Researcher: This minibinder covers the first helix of its target, along with neighbouring strands and loops. The target is a Roadblock/LAMTOR2 domain-containing protein from Xanthomonadaceae.

Target sequence: MDDAQDHFIELLAQLIARANRMLADGRSVPPLGLMLMRDGSVEVSIAADAGEDQLPELLDGLQASLSDRAMHEDAVASCIAYADGDGERIIALLENREHWCATALLPVAGDPPAVDGEAITIEDGGLHVFPASH

Starting binder: QLTVKIFHLLLDDDDDDDDHHHHHHDHHDKFTLRLFLFRLLAYVEALEIVEDAENYSIRFELEGNRLIVYIYVDGEIIEFEIELPQ

Folding the sequences together gives this model.
């Protein structure tokens, strides 16, 4: 299925479920990479262990890793996610192999904190992961 | 040569094609975004149900104004429905 809506729903749902689990445990959400595979599975990469690296370096590493994975035809869509605003929201950079792109803004609210699904917004995205092929 | 496809424009339904200069700021057509978010949140709820299972699959079926969610986990089928806003 090549529908960008279905790709991004699956990636965002996996992201939100994982983020809510971490937040319920009192943890912050680390930078995450998610890759949707043609068989419906989602591969997760976490850039969490090194307290020395800064956010830009962690995101560069995730992008490089996902771009490497995207050279394989079984990868169909990706998400790079990170916390922003002292953890008050999660930014999700969405892209698929057909170059549909979006940025999802996922506000975090409540006690315990969780993604506020009614406040999610979608903005323009960009190309970060999948090859241009031309 | 590189073409970027802007996803949030896909969420704005073109069936109202009103005068072409409103730049997707016309809020009368936010129904498509609401449906996308509704499907998203239904999927999240399904994932919460299977949280501890190692093998599962989740399927959706849209019947009219109802989203039917099927969760296949541990040899069982869990089914629930969510009525979409009109």
């Amino acid at each position: 299925m090549d529908d960008a809506q279905d790709h991004f729903i699956e990636l965002l749902a996996q992201l939100i479920a994982r983020a809510n689990r971490m937040l319920a445990d009192g943890r912050s959400v680390p930078p995450l990479g998610l890759m949707l595979m043609r068989d419906g599975s989602v591969e997760v990469s976490i850039a969490a262990d090194a307290g020395e690296d800064q956010l830009p370096e962690l995101l560069d590493g995730l992008q490089a890793s996902l771009s490497d994975r995207a050279m394989h035809e079984d990868a169909v869509a990706s998400c790079i996610a990170y916390a922003d605003g002292d953890g008050e929201r999660i930014i999700a950079l969405l892209e698929n192999r057909e170059h549909w792109c979006a940025t999802a803004l996922l506000p975090v609210a409540g006690d315990p904190p969780a993604v506020d699904g009614e406040a999610i917004t979608i903005e323009d995205g960009g190309l970060h992961v999948f090859p241009a092929s031309h | 040569q590189l073409t970027v496809k802007i996803f949030h424009l896909l969420l704005d339904d073109d069936d109202d094609d009103d005068d072409h200069h409103h730049h997707h700021h016309d809020h009368h057509d936010k129904f498509t975004l609401r449906l996308f978010l509704f499907r998203l949140l239904a999927y999240v709820e399904a994932l919460e149900i299977v949280e501890d299972a190692e093998n599962y699959s989740i399927r959706f079926e849209l019947e009219g104004n109802r989203l039917i969610v099927y969760i296949y986990v541990d040899g069982e089928i869990i089914e629930f429905e969510i009525e979409l806003p009109q």

Modeller: The binder lays its first helix against that target helix, while its N-terminal loop pairs with a target strand. All structures and binding effects here are computed, not measured. Each trial is compared with the template, the best design so far.

Researcher: The first trial is L2P+E51R. Binder L2 rests on target L127 and A132, and binder E51 grazes target R21. What happens?

Modeller: Predicted binding is unchanged, so the template stays. P2 has no stable contact, R51 approaches the like-charged target R21, and the binder shifts. The lost contacts seem dispensable.

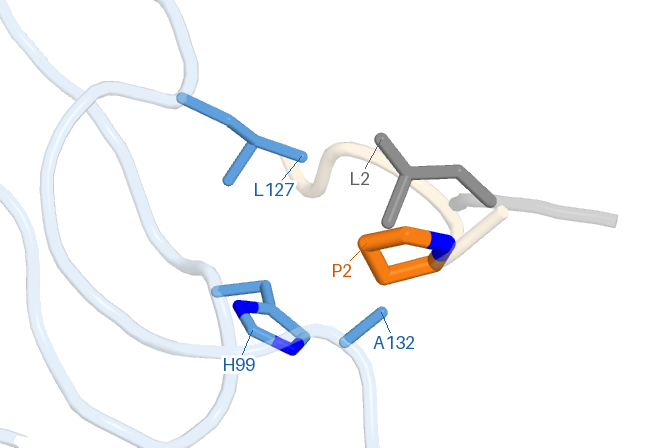
L2P near target H99, L127 and A132, with the old side chain gray, the new one orange and target residues blue. Dashes in these pictures mark polar contacts in a single prediction; the discussion ignores those that don't recur across predictions.

Researcher: And R39N+E48D? R39 hydrogen-bonds to target Q5, forms a salt bridge with D6 and touches I9. Binder E48 skims target N20.

Modeller: Predicted binding is greatly reduced, and the binder cannot be placed reliably. Asparagine may be too short to replace arginine, though the two mutations are not separated.

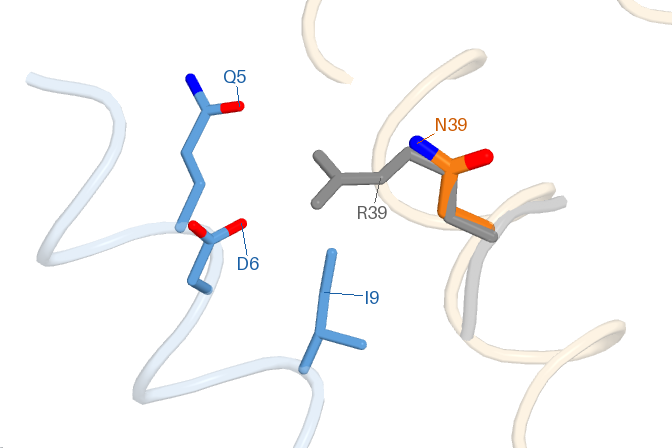
R39N beside target Q5, D6 and I9.

Researcher: What about F38Y+L40V, in the helix? F38 has no lasting contact, while L40 lies against target I9, L12, A13 and I16.

Modeller: It outperforms the template in silico and replaces it. Y38 touches and hydrogen-bonds to target E118, V40 keeps target I9 and L12, and binder F36 gains target F8. The added hydroxyl, a better fit for the smaller valine, or both may help.

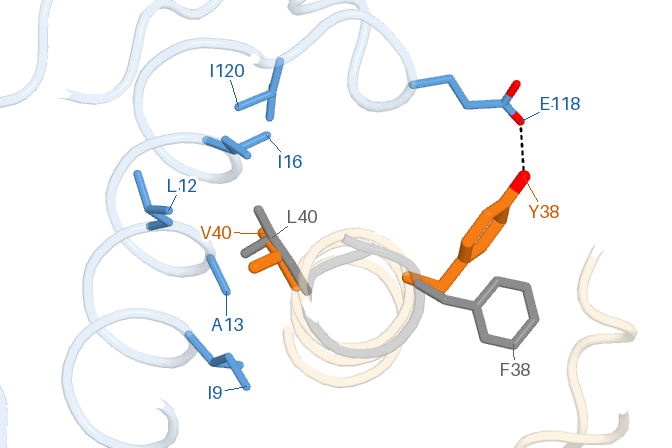
F38Y+L40V with target I9, L12, A13, I16 and E118.

Researcher: Next is V4P+L41I. V4, in the loop, touches target L127, and L41, in the helix, meets target G117.

Modeller: Predicted binding is improved, and both mutations carry forward. P4 still touches target L127, while I41 reaches E118 as well as G117. That added packing may contribute, as may a stiffer loop.

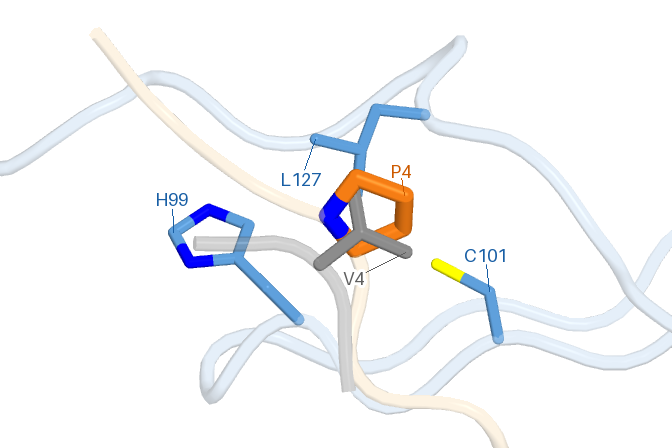
V4P near target H99, C101 and L127.

Researcher: How does F36E+Y38R fare? F36 sits against target F8, I9 and L12, and Y38 bonds to target E118.

Modeller: It is predicted to be strongly deleterious, with no dependable bound arrangement. Burying a charge among hydrophobic residues is a likely cause, but losing the tyrosine could also matter.

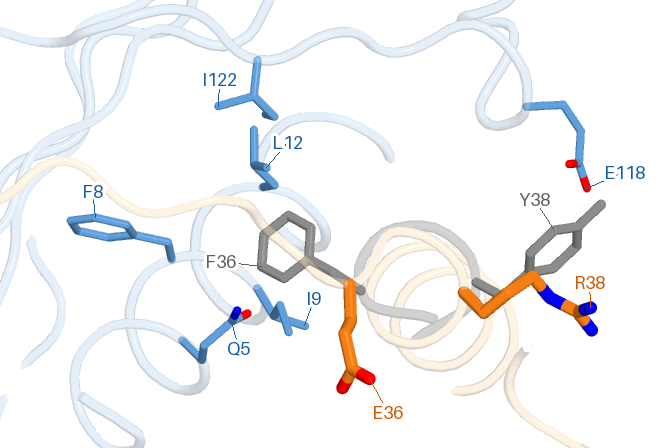
F36E+Y38R with target F8, I9, L12 and E118.

Researcher: Take P4V+H8N. P4 contacts target L127, while H8 touches target E123 and hydrogen-bonds to D124.

Modeller: The pair is predicted to be neutral and is not kept. V4 touches target C101 and L127, and N8 bonds to the backbone of target I122. One hydrogen bond may substitute for another, and proline appears nonessential.

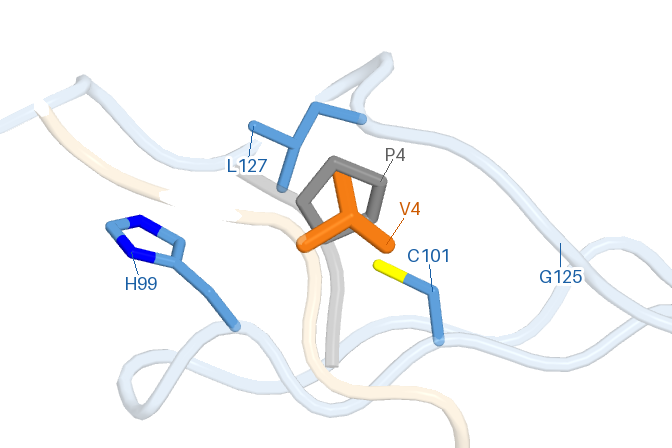
P4V beside target C101 and L127.

Researcher: And P4M+I6N? P4 rests on target L127, and I6 only brushes target W100, C101 and D124.

Modeller: Predicted binding is unchanged, as is the template. M4 adds target C101, and N6 meets target D124 and bonds to the G125 backbone. Binder L11 loses target Q5, perhaps offsetting those gains.

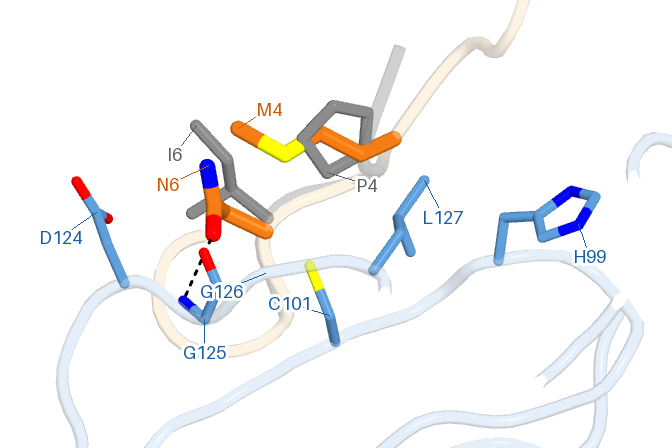
P4M+I6N with target C101, D124, G125 and L127.

Researcher: What of V40I+Y43V? V40 touches target I9 and L12. Y43 covers target I9, E10 and A13, hydrogen-bonding to E10.

Modeller: It underperforms by a wide margin in silico. V43 retains only target A13, I40 trades target I9 for I120, and binder Y38 loses its hydrogen bond. Removing the broad ring while enlarging position 40 may reseat the helix unfavorably.

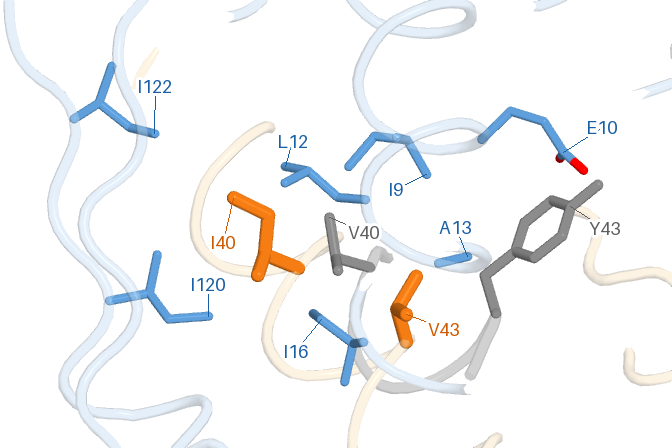
V40I+Y43V with target I9, E10, L12, A13 and I120.

Researcher: Consider K5H+L47Y. K5 pairs its backbone with target H99 and C101, bonds to the E98 backbone and lies on H99 and W100. Binder L47 touches target A13 and Q14.

Modeller: Predicted binding is reduced. Both new residues keep those contacts, although binder Y43 loses its packing against target E10. The contacts do not clearly explain the drop.

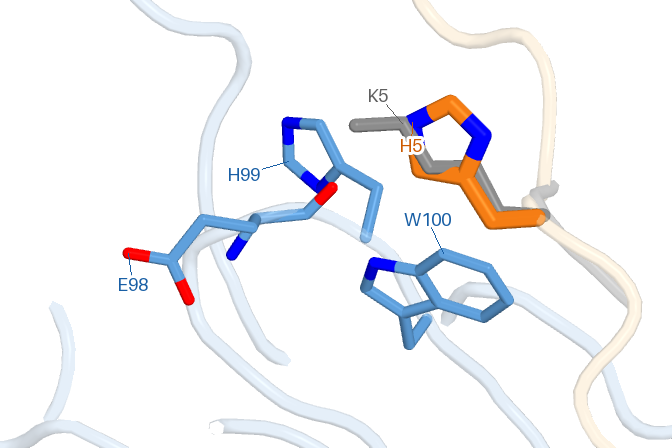
K5H beside target E98, H99 and W100.

Researcher: How about L2K+F36I? L2 now touches target H99, L127 and A132, and F36 meets target F8, I9 and L12.

Modeller: This pair is predicted to be deleterious. K2 keeps only target A132. I36 touches target Q5 and I9 but misses F8 and L12, and several loop contacts vanish. Poorer hydrophobic coverage at either site could be responsible.

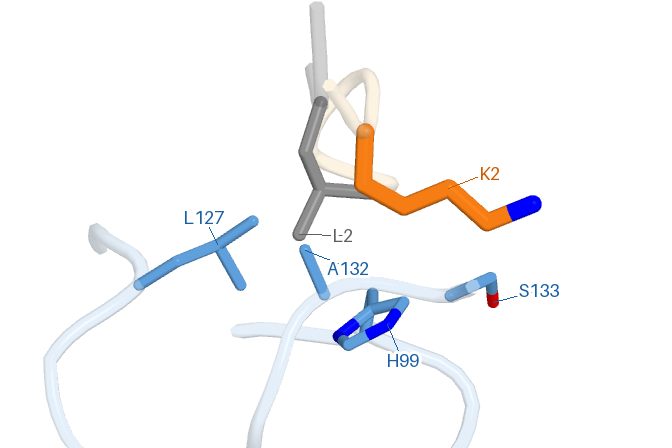
L2K near target H99, L127 and A132.

Researcher: Then F7L+L37E? F7 nestles among target A4, Q5, F8 and A102 and pairs its backbone with C101. Binder L37 touches target I120.

Modeller: Predicted binding is sharply reduced, leaving no trustworthy placement. Leucine may underfill the space the ring occupies, or glutamate may be repelled near target E118.

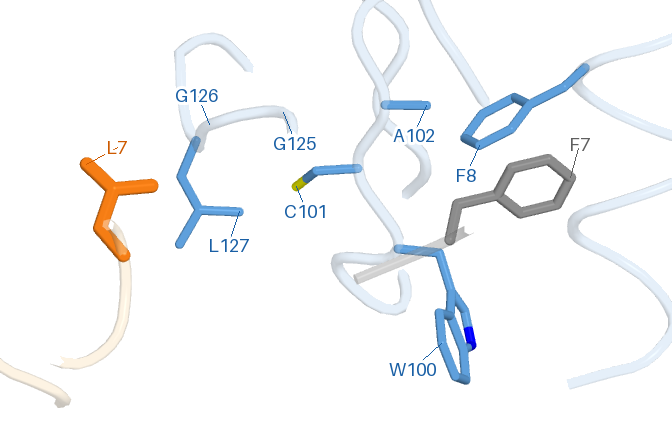
F7L, laid onto the earlier design's pose, with target F8, W100, C101 and A102.

Researcher: What does L2F+L47I do? L2 contacts target H99, L127 and A132, and L47 contacts target A13 and Q14.

Modeller: It ties with the template in silico and is set aside. F2 keeps the same partners, and I47 adds target A17. These interface edges seem to accept some hydrophobic exchanges.

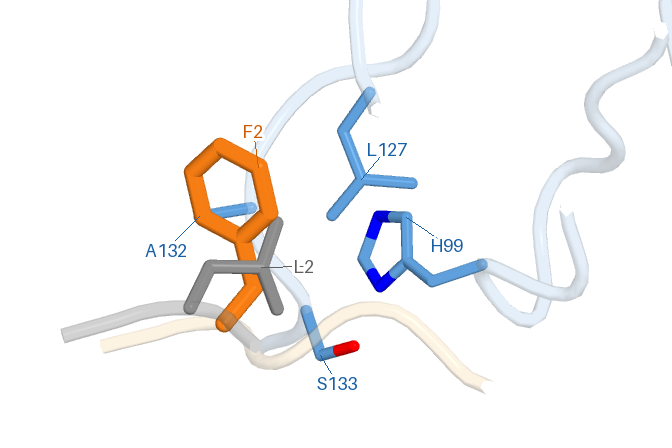
L2F beside target H99, L127 and A132.

Researcher: And P4W+Y56R? P4 lies on target L127, while Y56, in a later loop, grazes target Q14.

Modeller: The prediction is strongly deleterious. Both positions keep their partners, and binder L2 loses target H99. Tryptophan might crowd the loop, or Y56 might support the binder's fold, but the contacts leave so large a drop unexplained.

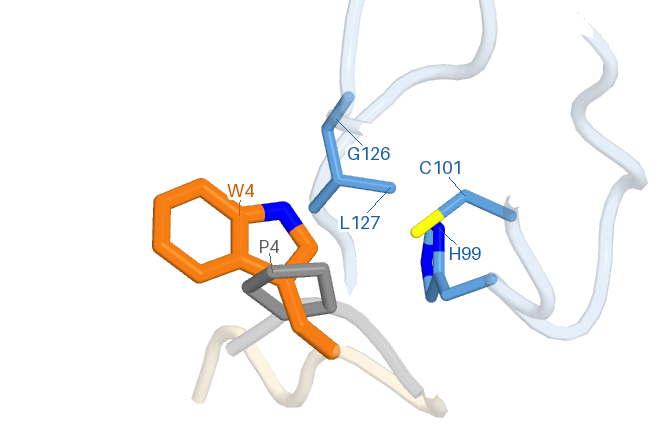
P4W near target H99, C101 and L127.

Researcher: Next comes L2Q+L37K. L2 sits on target H99, L127 and A132, and L37 on target I120.

Modeller: Predicted binding is unchanged, so neither is retained. Q2 keeps its partners and hydrogen-bonds to target S133. K37 still touches target I120 and bonds to the E118 and I120 backbones. Lysine's long carbon chain may stand in for leucine, while the new bonds perhaps only repay the cost of displacing water.

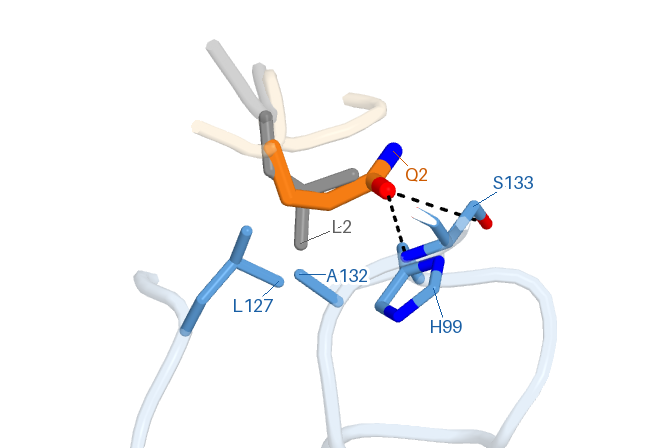
L2Q with target H99, L127, A132 and S133.

Researcher: What about I6S+R39Y? I6 lightly contacts target W100, C101 and D124. Binder R39 touches target I9 and forms a salt bridge with D6.

Modeller: The pair is predicted to be beneficial and becomes the template. S6 hydrogen-bonds to target D124, and Y39 lies against target M1 and I9. Binder L10 gains target D2 and Q5, and binder F31 gains target M1. The salt bridge is evidently replaceable, and the gain may come from the new bond or wider coverage of the target's N-terminus.

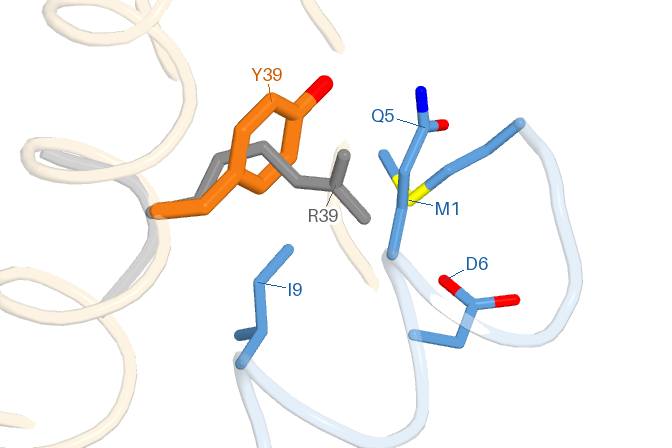
R39Y beside target M1, Q5, D6 and I9.

Researcher: How does S6Y+F36N compare? S6 bonds to target D124, and F36 covers target F8, I9 and L12.

Modeller: It heavily underperforms in silico. Y6 touches target C101, D124 and G125 without the hydrogen bond. N36 bonds to target Q5 and touches I9 but leaves F8 and L12, and the recent gains of binder L10 and F31 disappear. A small polar residue probably suits this hydrophobic patch poorly, though Y6 may share the blame.

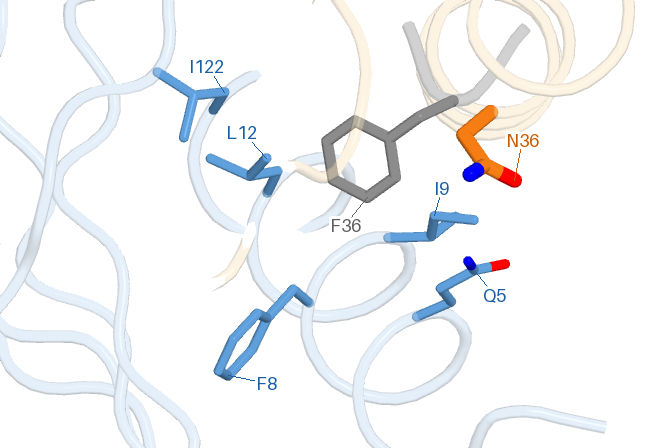
F36N with target Q5, F8, I9 and L12.

Researcher: And F7M+Y43V? F7 touches target A4, Q5, F8 and A102 and pairs with C101. Binder Y43 spans target I9, E10 and A13.

Modeller: Predicted binding is reduced. M7 keeps the backbone pairing but loses target A4 and A102, while V43 reaches only target A13. Losing either ring's packing could explain it.

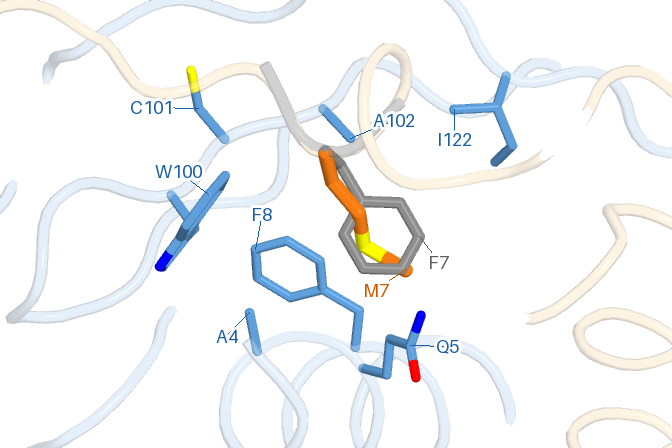
F7M near target A4, Q5, F8, C101 and A102.

Researcher: Which design is best overall?

Modeller: The one carrying V4P+I6S+F38Y+R39Y+L40V+L41I. Its predicted binding is greatly improved over the start, and its interface is modelled with confidence.

Final binder: QLTPKSFHLLLDDDDDDDDHHHHHHDHHDKFTLRLFLYYVIAYVEALEIVEDAENYSIRFELEGNRLIVYIYVDGEIIEFEIELPQ

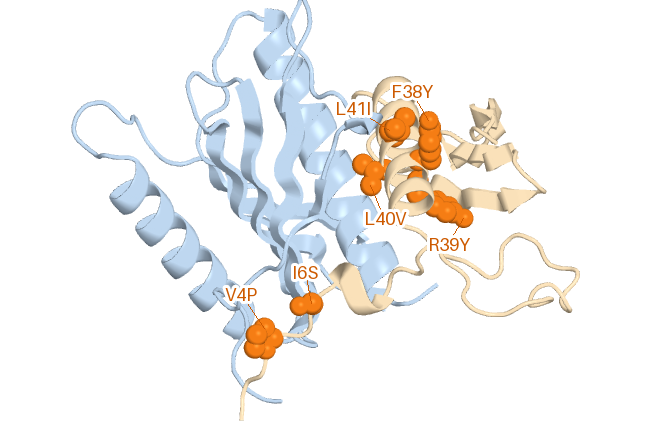
The final complex, with the target pale blue, the binder pale orange and side chains that differ from the start as orange spheres.

Researcher: What does this target want from a binder?

Modeller: The predictions favor a loop paired with target H99 and C101 through the backbone of binder positions 5 and 7, beside a helix covering target F8, I9, L12 and A13. Aromatic rings at binder F7, F36 and Y43 appear to carry the interface, since every trial replacing one reduces predicted binding. Mutations come in pairs, however, so individual roles remain inferences.

Around that core, the predictions favor tyrosines at binder 38 and 39, facing target E118 and M1, branched hydrophobic residues at 40 and 41, and a small polar residue at 6 near target D124. Binder positions 2 and 4 tolerate several side chains, and 37 accepts leucine or lysine. The predictions argue against charged or smaller residues at the three aromatic anchors and, less certainly, against tryptophan at 4, glutamate at 37 and asparagine at 39.